# Editing a nanobody against an antibiotic biosynthesis monooxygenase family protein

The target is an antibiotic biosynthesis monooxygenase family protein from Actinomycetes, possibly a single domain of it.

Target sequence: MGVDVYTVIANYRAAPGRGEDVAVALKPHIRATRDEPGCVGFTVNRSIEDPDVFALYEEYLDKAAFKSHVDSAHYQKYVIGEVRPLLRERSVSFYRTVEP

Starting nanobody, numbered sequentially along the chain: QVQLVESGGGLVQAGGSLRLSCAASGISETIKIMAWYRQDPGKQRALVARINIGGKTEYDDSVKGRFTISRDNAKNTVHLQMNSLKPEDTAVYYCNAYDKNRKLAYWGQGTQVTVSS

In silico complex, binder last:
Amino acid sequence: MGVDVYTVIANYRAAPGRGEDVAVALKPHIRATRDEPGCVGFTVNRSIEDPDVFALYEEYLDKAAFKSHVDSAHYQKYVIGEVRPLLRERSVSFYRTVEP
Amino acid sequence: QVQLVESGGGLVQAGGSLRLSCAASGISETIKIMAWYRQDPGKQRALVARINIGGKTEYDDSVKGRFTISRDNAKNTVHLQMNSLKPEDTAVYYCNAYDKNRKLAYWGQGTQVTVSS
Repeated sequence: MGVDVYTVIANYRAAPGRGEDVAVALKPHIRATRDEPGCVGFTVNRSIEDPDVFALYEEYLDKAAFKSHVDSAHYQKYVIGEVRPLLRERSVSFYRTVEP
Repeated sequence: QVQLVESGGGLVQAGGSLRLSCAASGISETIKIMAWYRQDPGKQRALVARINIGGKTEYDDSVKGRFTISRDNAKNTVHLQMNSLKPEDTAVYYCNAYDKNRKLAYWGQGTQVTVSS
């Protein structure tokens, strides 16, 4: 039976020339997020055309799992503490999969 | 065919304890995510607790400190130790297993837990 996951798409634009710092800060966050009991998938993608731009594709079992992700120690340390100060633009939007 | 079989439900007085168990059969791979859900009459199933293959856990706020989820990876078995039970814990409890590779969920038939005042 298919699962109707809670899908999150985040887009980051780093300050000019800071994309590598963002990529470095995100690596431990990726590992920790994938180890969350509610995380189905977590992929950070760096733009081929602009190395300061990232697209994050995230899948959680439900909205509560996403809340746990946002409330986690690794989110506070890496996303809030290290990544966000490097960003000029950030968006987060939520989806259901049309056909899982 | 994957099957989940729950056990350990029943009637208990408030303040008491129960231990729910669930064994998966029909699958040789270690299941990545196992969980317990509850269902109240007329409502959708709600998460109680989940646990991943590495032993990391997540609990609904209403059960934190009272319930403990655990698993045996070799046996594909998950347990829910339910302490300090309250009448509001009365529900049908369902075992759940999630296969991340196939993106498929499996459910047990449920076991009734009834907590009398």

Every structure and binding change here is a computer prediction, and none has been measured.

## G54S

Gly54, in the nanobody's CDR2 loop, has no lasting contact with the target. With serine in its place, predicted binding is stronger.

The new hydroxyl hydrogen bonds to the target's Asp35. Glycine has no side chain to offer this carboxylate, so the gain probably comes from adding a small donor within its reach. This mutant becomes the parent, the best design so far and the one that receives further edits.

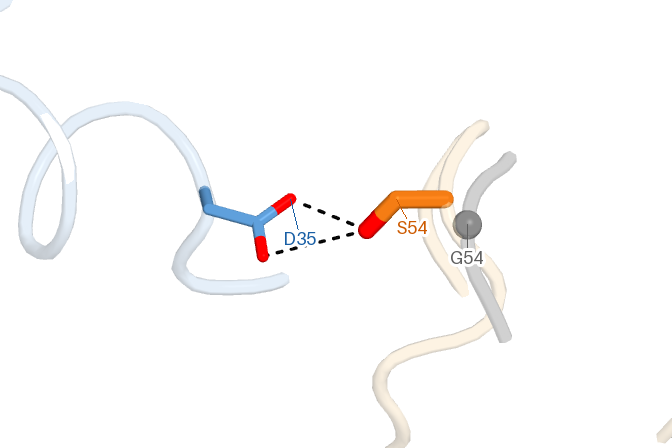
G54S beside target Asp35, with the old side chain in gray, the new one in orange and target residues in blue. The close-ups each come from a single predicted structure, whose polar contacts are dashed; some don't hold up in repeat predictions, and the text doesn't count them.

## R50I, T57N and A105T

In CDR2, Arg50 lies against target Pro37 and Leu61 and forms a salt bridge with Asp62, while Thr57 only grazes Pro37. In CDR3, Ala105 shares a backbone hydrogen bond with target Met1. Predicted affinity falls when all three change.

The mutant cannot be placed reliably on the target, so its contacts are unknown. Losing the arginine's charge and reach is a plausible cause, though the other edits may contribute. The parent stays.

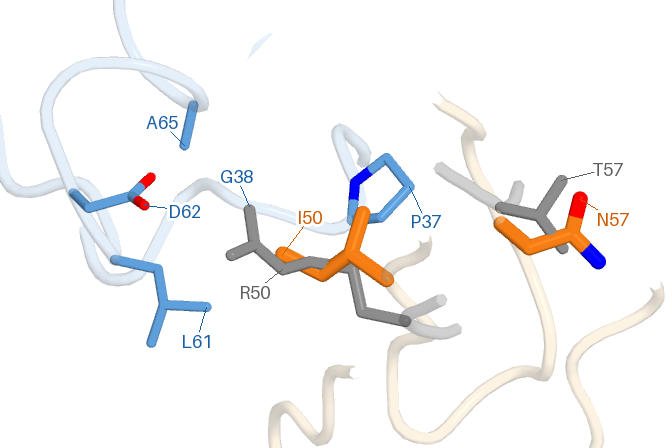
R50I and T57N with target Pro37, Leu61 and Asp62.

## T57I

This mutant changes only Thr57, at the fringe of target Pro37. Predicted binding is essentially unchanged.

Isoleucine brushes the proline just as lightly. Trading a hydroxyl for more hydrocarbon seems to matter little this far out, and the parent keeps threonine.

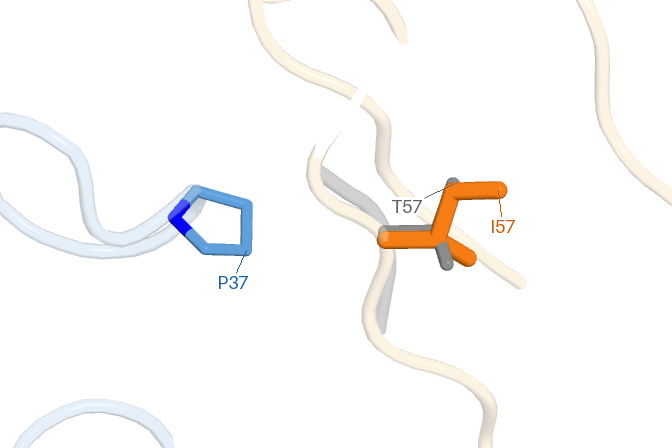
T57I near target Pro37.

## K56Q

Lys56 in CDR2 makes a salt bridge with target Asp35. Swapping it for neutral glutamine leaves predicted affinity about where it was.

Gln56 makes only glancing contact with Asp35 and Pro37. The salt bridge appears dispensable, perhaps because the nanobody's Asn52 and Ser54 already hydrogen bond to that aspartate in the parent. With nothing gained, lysine stays.

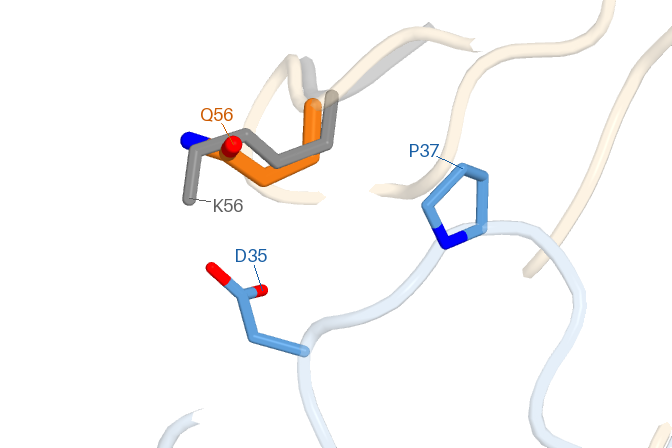
K56Q with target Asp35 and Pro37.

## N52F, K103Y and L104Y

Asn52 in CDR2 hydrogen bonds to both the backbone and side chain of target Asp35 and rests against Pro37. In CDR3, Lys103 has a salt bridge with target Glu59 and a backbone hydrogen bond with Val3, and Leu104 touches Met1. Making all three aromatic is computed to be strongly unfavorable.

No dependable binding arrangement emerges. Phenylalanine cannot reproduce the asparagine's hydrogen bonds, and tyrosine lacks the lysine's charge, so the loss may have several sources. The edits are dropped.

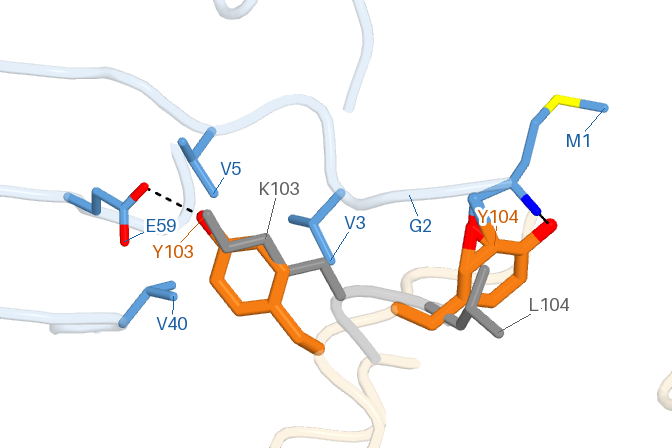
K103Y and L104Y with target Met1, Val3 and Glu59.

## I33L, R50I and L104F

Ile33 in CDR1 sits against target Leu61. Arg50 touches that leucine and Pro37 while pairing with Asp62, and Leu104 contacts Met1. Predicted binding is much weaker for this mutant.

Its position on the target is uncertain. R50I again removes the partner of Asp62, but reshaping the side chains next to Leu61 and Met1 could also hurt. The parent is unchanged.

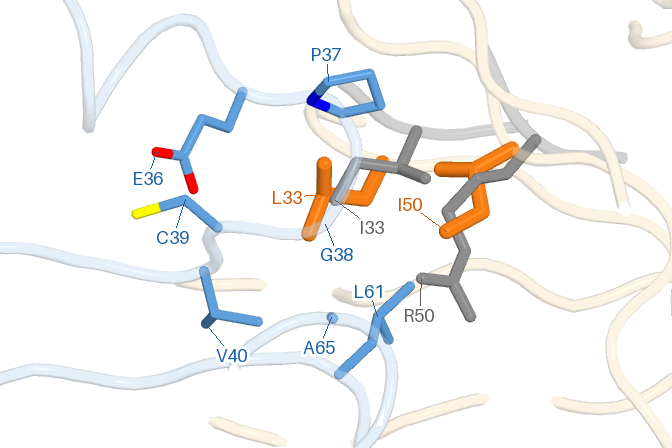
R50I and I33L with target Pro37, Val40 and Leu61.

## R50Y and N52S

These CDR2 neighbors both touch target Pro37, with Arg50 also reaching Leu61 and Asp62, and Asn52 bonding to Asp35. Predicted affinity falls sharply when they become tyrosine and serine.

The modelled complex is too doubtful to read. Both replacements can hydrogen bond, but tyrosine has no positive charge and serine is shorter than asparagine, so polarity alone may not be enough. Neither edit is kept.

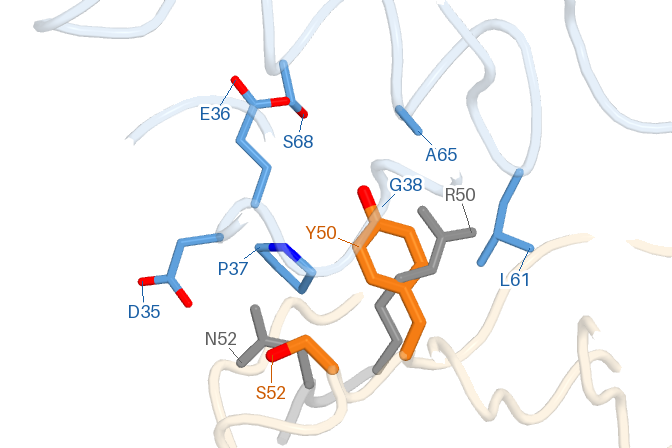
R50Y and N52S with target Asp35, Pro37 and Leu61.

## K56W

Here Lys56, the salt-bridge partner of target Asp35, becomes tryptophan. The edit is computed to be highly unfavorable.

The prediction no longer settles on a trustworthy complex. Since glutamine is tolerated here, lost charge is an unlikely explanation on its own. A large, rigid indole may simply not fit where a slim, flexible chain does. Lysine remains.

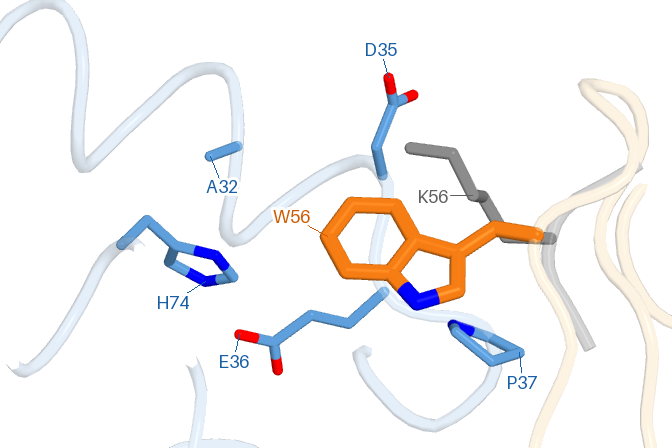
K56W with target Asp35, Glu36 and Pro37.

## E58M

Glu58 in CDR2 hydrogen bonds to Ser68 on a target helix. With methionine there, predicted binding is weaker.

Met58 settles against target Ala64 and Ser68, but the hydrogen bond is gone. Nonpolar contact apparently does not make up for a good acceptor facing the serine hydroxyl, and the parent retains glutamate.

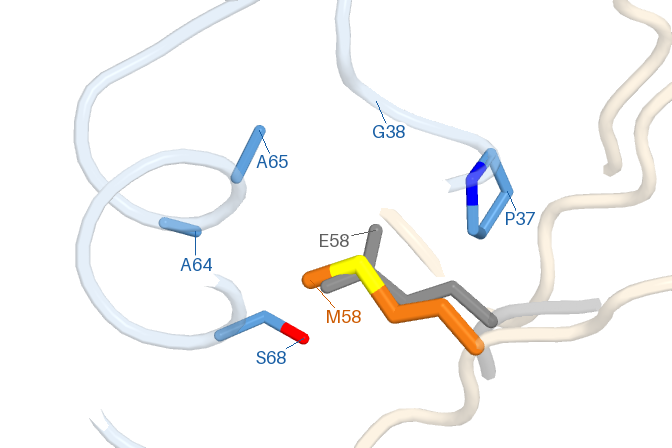
E58M with target Ala64 and Ser68.

## K56H and Y98L

Lys56 pairs with target Asp35, while Tyr98 in CDR3 covers a hydrophobic patch made of target Val3, Val40 and Leu61. Together the two edits bring a steep fall in predicted affinity.

There is no reliable structure to inspect. One edit puts a ring at position 56 and the other removes a ring from the patch, and this mutant cannot separate their effects. Both are discarded.

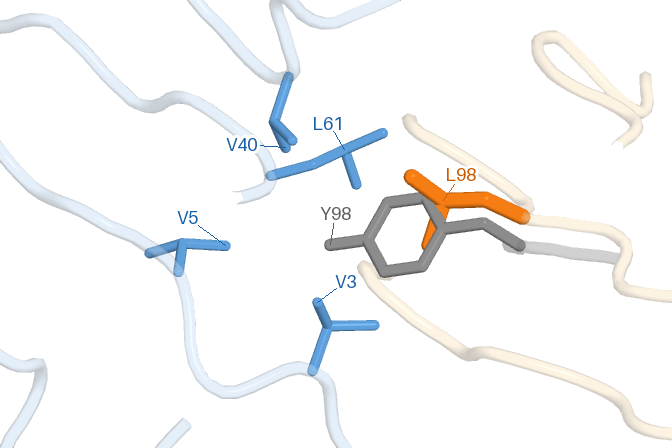
Y98L with target Val3, Val5, Val40 and Leu61.

## Y98L

Now Tyr98, lying across target Val3, Val40 and Leu61, becomes leucine with no other change. Predicted binding is far weaker.

The nanobody's placement is again unresolved. This edit alone is enough to produce a loss like the previous one, which leaves the effect of K56H unknown. Leucine is hydrophobic, but probably lacks the broad, flat surface needed to span the patch. Tyrosine stays.

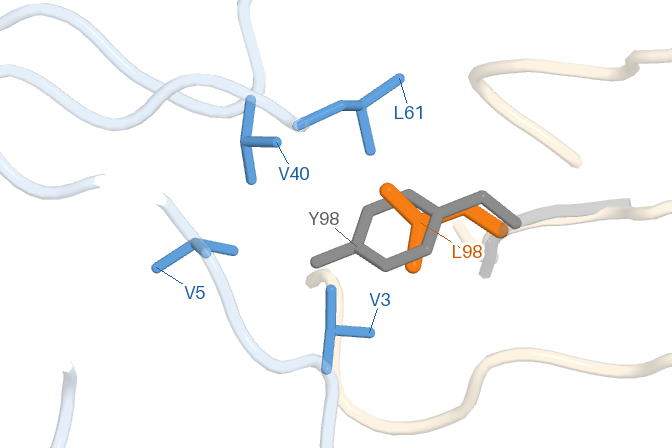
Y98L on its own, with target Val3, Val5, Val40 and Leu61.

## R50P, N52Y and K103Y

Arg50, Asn52 and Lys103 each engage a target acid: Asp62, Asp35 and Glu59, respectively. Replacing them together is computed to be very unfavorable.

No clear binding mode is found. The mutant gives up both positive charges and the asparagine's amide, and proline may also distort the strand leading into the CDR2 turn. The blame cannot be divided, and the parent stands.

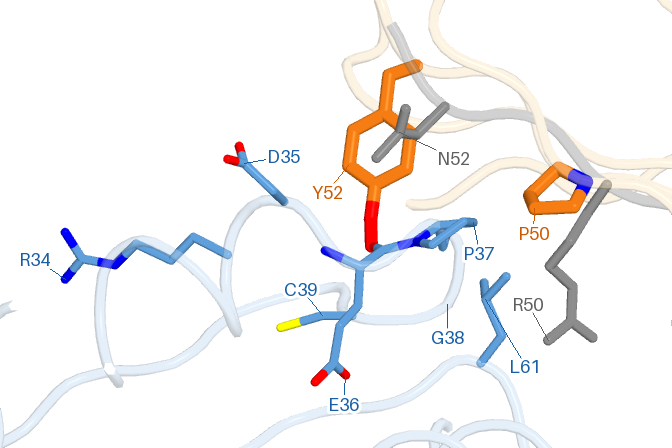
N52Y and R50P with target Asp35, Pro37 and Leu61.

## Y98H

Histidine replaces Tyr98 over the target's Val3, Val40 and Leu61. Predicted affinity falls a long way.

The resulting complex is too uncertain to assign contacts. Histidine is aromatic, but its ring is smaller and more polar. Taken with Y98L, this suggests that the patch needs both size and a largely nonpolar face. The edit is not kept.

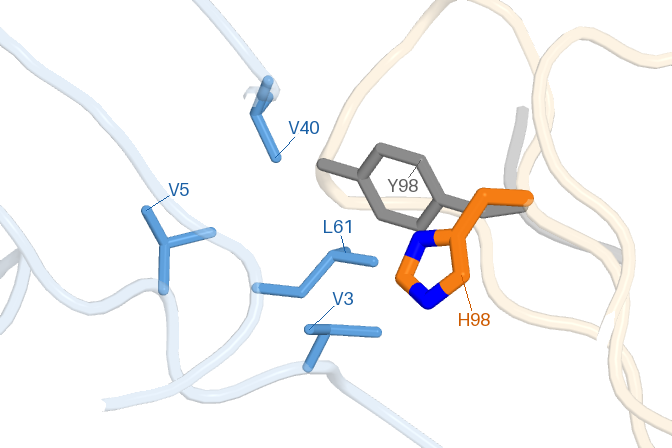
Y98H with target Val3, Val5, Val40 and Leu61.

## E58T, L104M and A105T

Glu58 bonds to target Ser68, while Leu104 and Ala105 hold target Met1 through side-chain contact and a backbone hydrogen bond. Predicted binding comes out much weaker.

The mutant has no well-defined seat on the target. Threonine may be too short to reach Ser68, which would fit the cost of losing that bond in E58M. The CDR3 edits could also unsettle the contact with the N-terminus. The parent carries on.

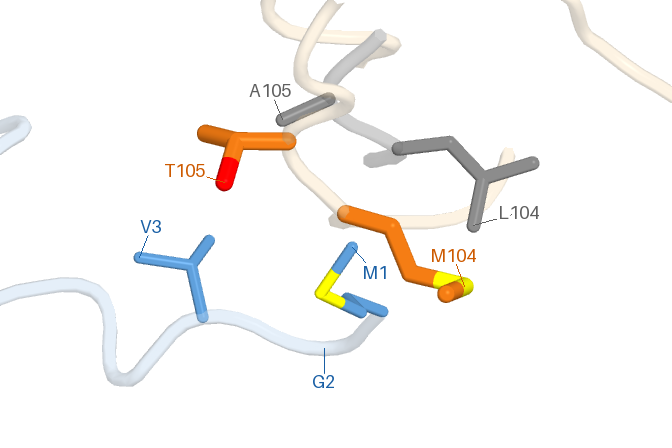
L104M and A105T with target Met1, Gly2 and Val3.

## I53S, Y98W and L104D

Ile53 in CDR2 has no consistent target contact. Tyr98 covers target Val3, Val40 and Leu61, and Leu104 leans on Met1. With these three edits, predicted affinity rises sharply.

Trp98 keeps the tyrosine's partners and also reaches target Val5. Asp104 hydrogen bonds to the backbone of Val3, while Ser53 remains out of contact. Elsewhere, the nanobody's Lys32 gains a hydrogen bond to the backbone of target Arg34. The backbone of Met1 now bonds to framework residue Trp107 and loses its bond to Ala105.

A larger ring covering more of the patch would fit the leucine and histidine results. However, the contacts around the target's N-terminus also change, and no edit is tested alone, so the credit belongs to the set. This mutant becomes the parent.

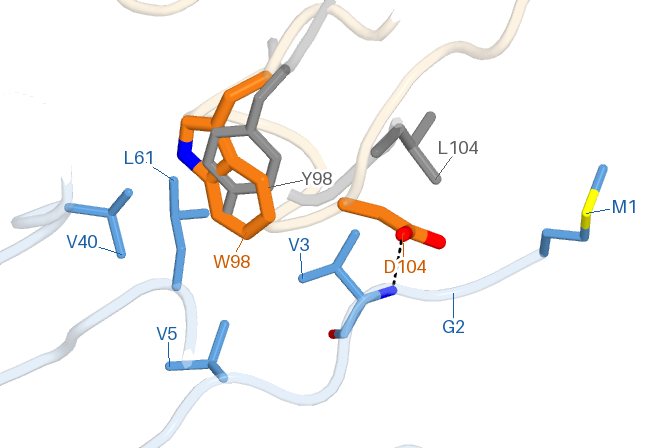
Y98W and L104D with target Met1, Val3, Val5, Val40 and Leu61.

## T30S, K56Q and A105Y

In the new parent, Thr30 in CDR1 makes no regular target contact. Lys56 pairs with target Asp35 and touches Pro37, and Ala105 just skims Met1 and Val3. This combination is computed to be unfavorable.

Ser30 stays clear of the target, Gln56 rests against Asp35, and Tyr105 contacts Val3 and Leu61. Meanwhile, the nanobody's Lys32 and Trp107 lose their hydrogen bonds to the target backbone. The bulky tyrosine may shift the nanobody enough to cost more than it adds, though its effect is not isolated. None of the edits is carried forward.

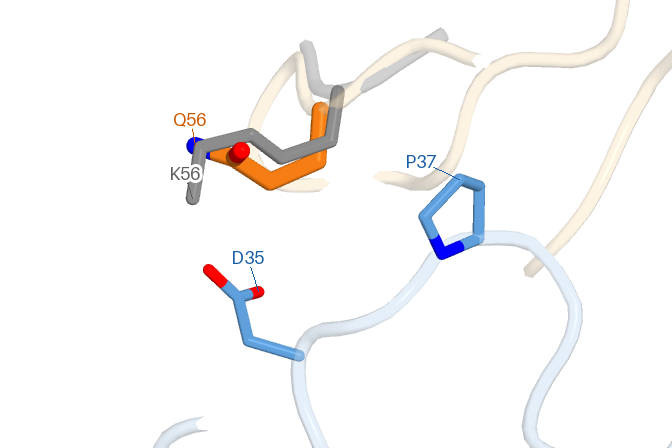
K56Q with target Asp35 and Pro37.

## K56Q and K100F

Lys56 contacts target Asp35 and Pro37. Lys100 in CDR3 touches target Val40 in the starting design but has no persistent contact in this parent. Predicted binding is stronger with the pair of edits.

Phe100 lies against Val40. Gln56 keeps the Pro37 contact without the salt bridge, and the nanobody's Lys32 loses its bond to target Arg34. Extra nonpolar coverage of Val40 is the likelier source of the gain, since K56Q alone made little difference in an earlier parent, but K100F is not tested separately. Both edits enter the parent.

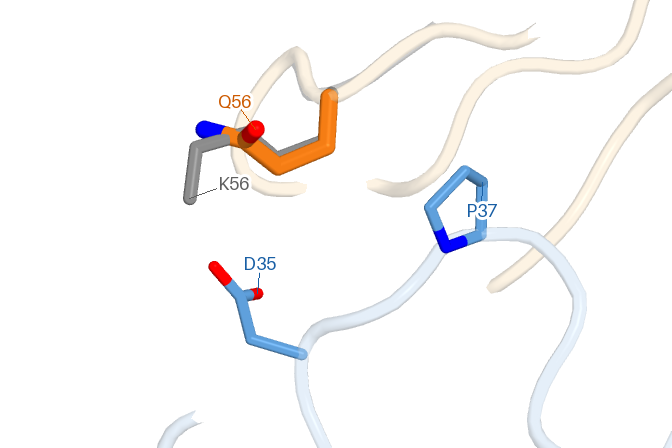
K56Q next to target Asp35 and Pro37.

## R50Y, T57V and E58D

Arg50 now runs along target Pro37, Gly38 and Leu61 and still pairs with Asp62. Thr57 is at the edge of Pro37, and Glu58 bonds to Ser68. Predicted affinity falls heavily.

The binding geometry cannot be trusted. Tyrosine removes the charge facing Asp62, and aspartate may be too short for Ser68. T57V is a less likely culprit, given the earlier tolerance for isoleucine. The parent is retained.

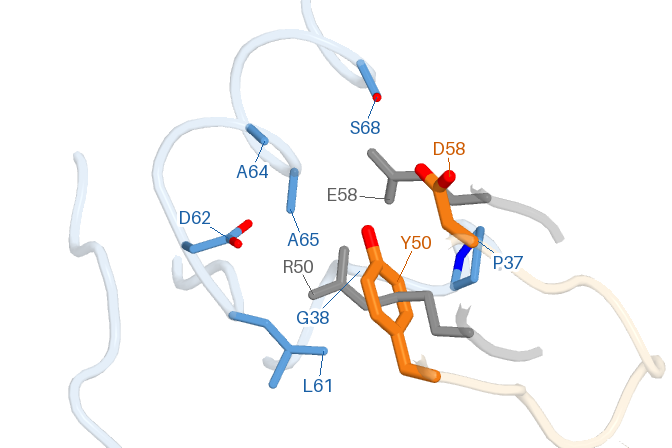
R50Y and E58D with target Pro37, Leu61, Asp62 and Ser68.

## The final design

The best design carries I53S, G54S, K56Q, Y98W, K100F and L104D. Its predicted binding is much stronger than the starting nanobody's, and its interface is modelled with confidence.

Final sequence: QVQLVESGGGLVQAGGSLRLSCAASGISETIKIMAWYRQDPGKQRALVARINSSGQTEYDDSVKGRFTISRDNAKNTVHLQMNSLKPEDTAVYYCNAWDFNRKDAYWGQGTQVTVSS

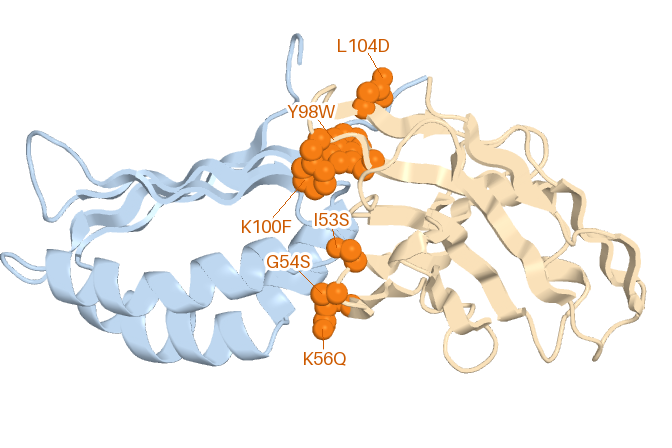
The whole final complex, with the target in pale blue, the nanobody in pale orange and side chains that differ from the start as orange spheres.

## What this target wants from a binder

The predictions favor broad aromatic cover for the target's Val3, Val5, Val40 and Leu61. Nanobody position 98 is central: tryptophan features in the best design and tyrosine is workable, while leucine and histidine are very costly. Phe100 adds contact with Val40, and Ile33 with Leu61.

Around that patch, the predictions favor partners for the target's polar groups. Arg50 pairs with target Asp62 and Lys103 with Glu59, while Asn52 and Ser54 hydrogen bond to Asp35, Glu58 to Ser68, and Trp107 to the backbone of Met1. Single edits support the choices at 54 and 58. Every mutant that replaces Arg50, Asn52 or Lys103 has weaker predicted binding, but each includes other edits. Asp104 arrives with a large predicted gain, although its bond to target Val3 is not among the final contacts.

Position 57 tolerates threonine or isoleucine, and position 56 accepts lysine or glutamine. The predictions argue against tryptophan at 56, a smaller side chain at 98, and giving up the polar contacts above for hydrophobic bulk.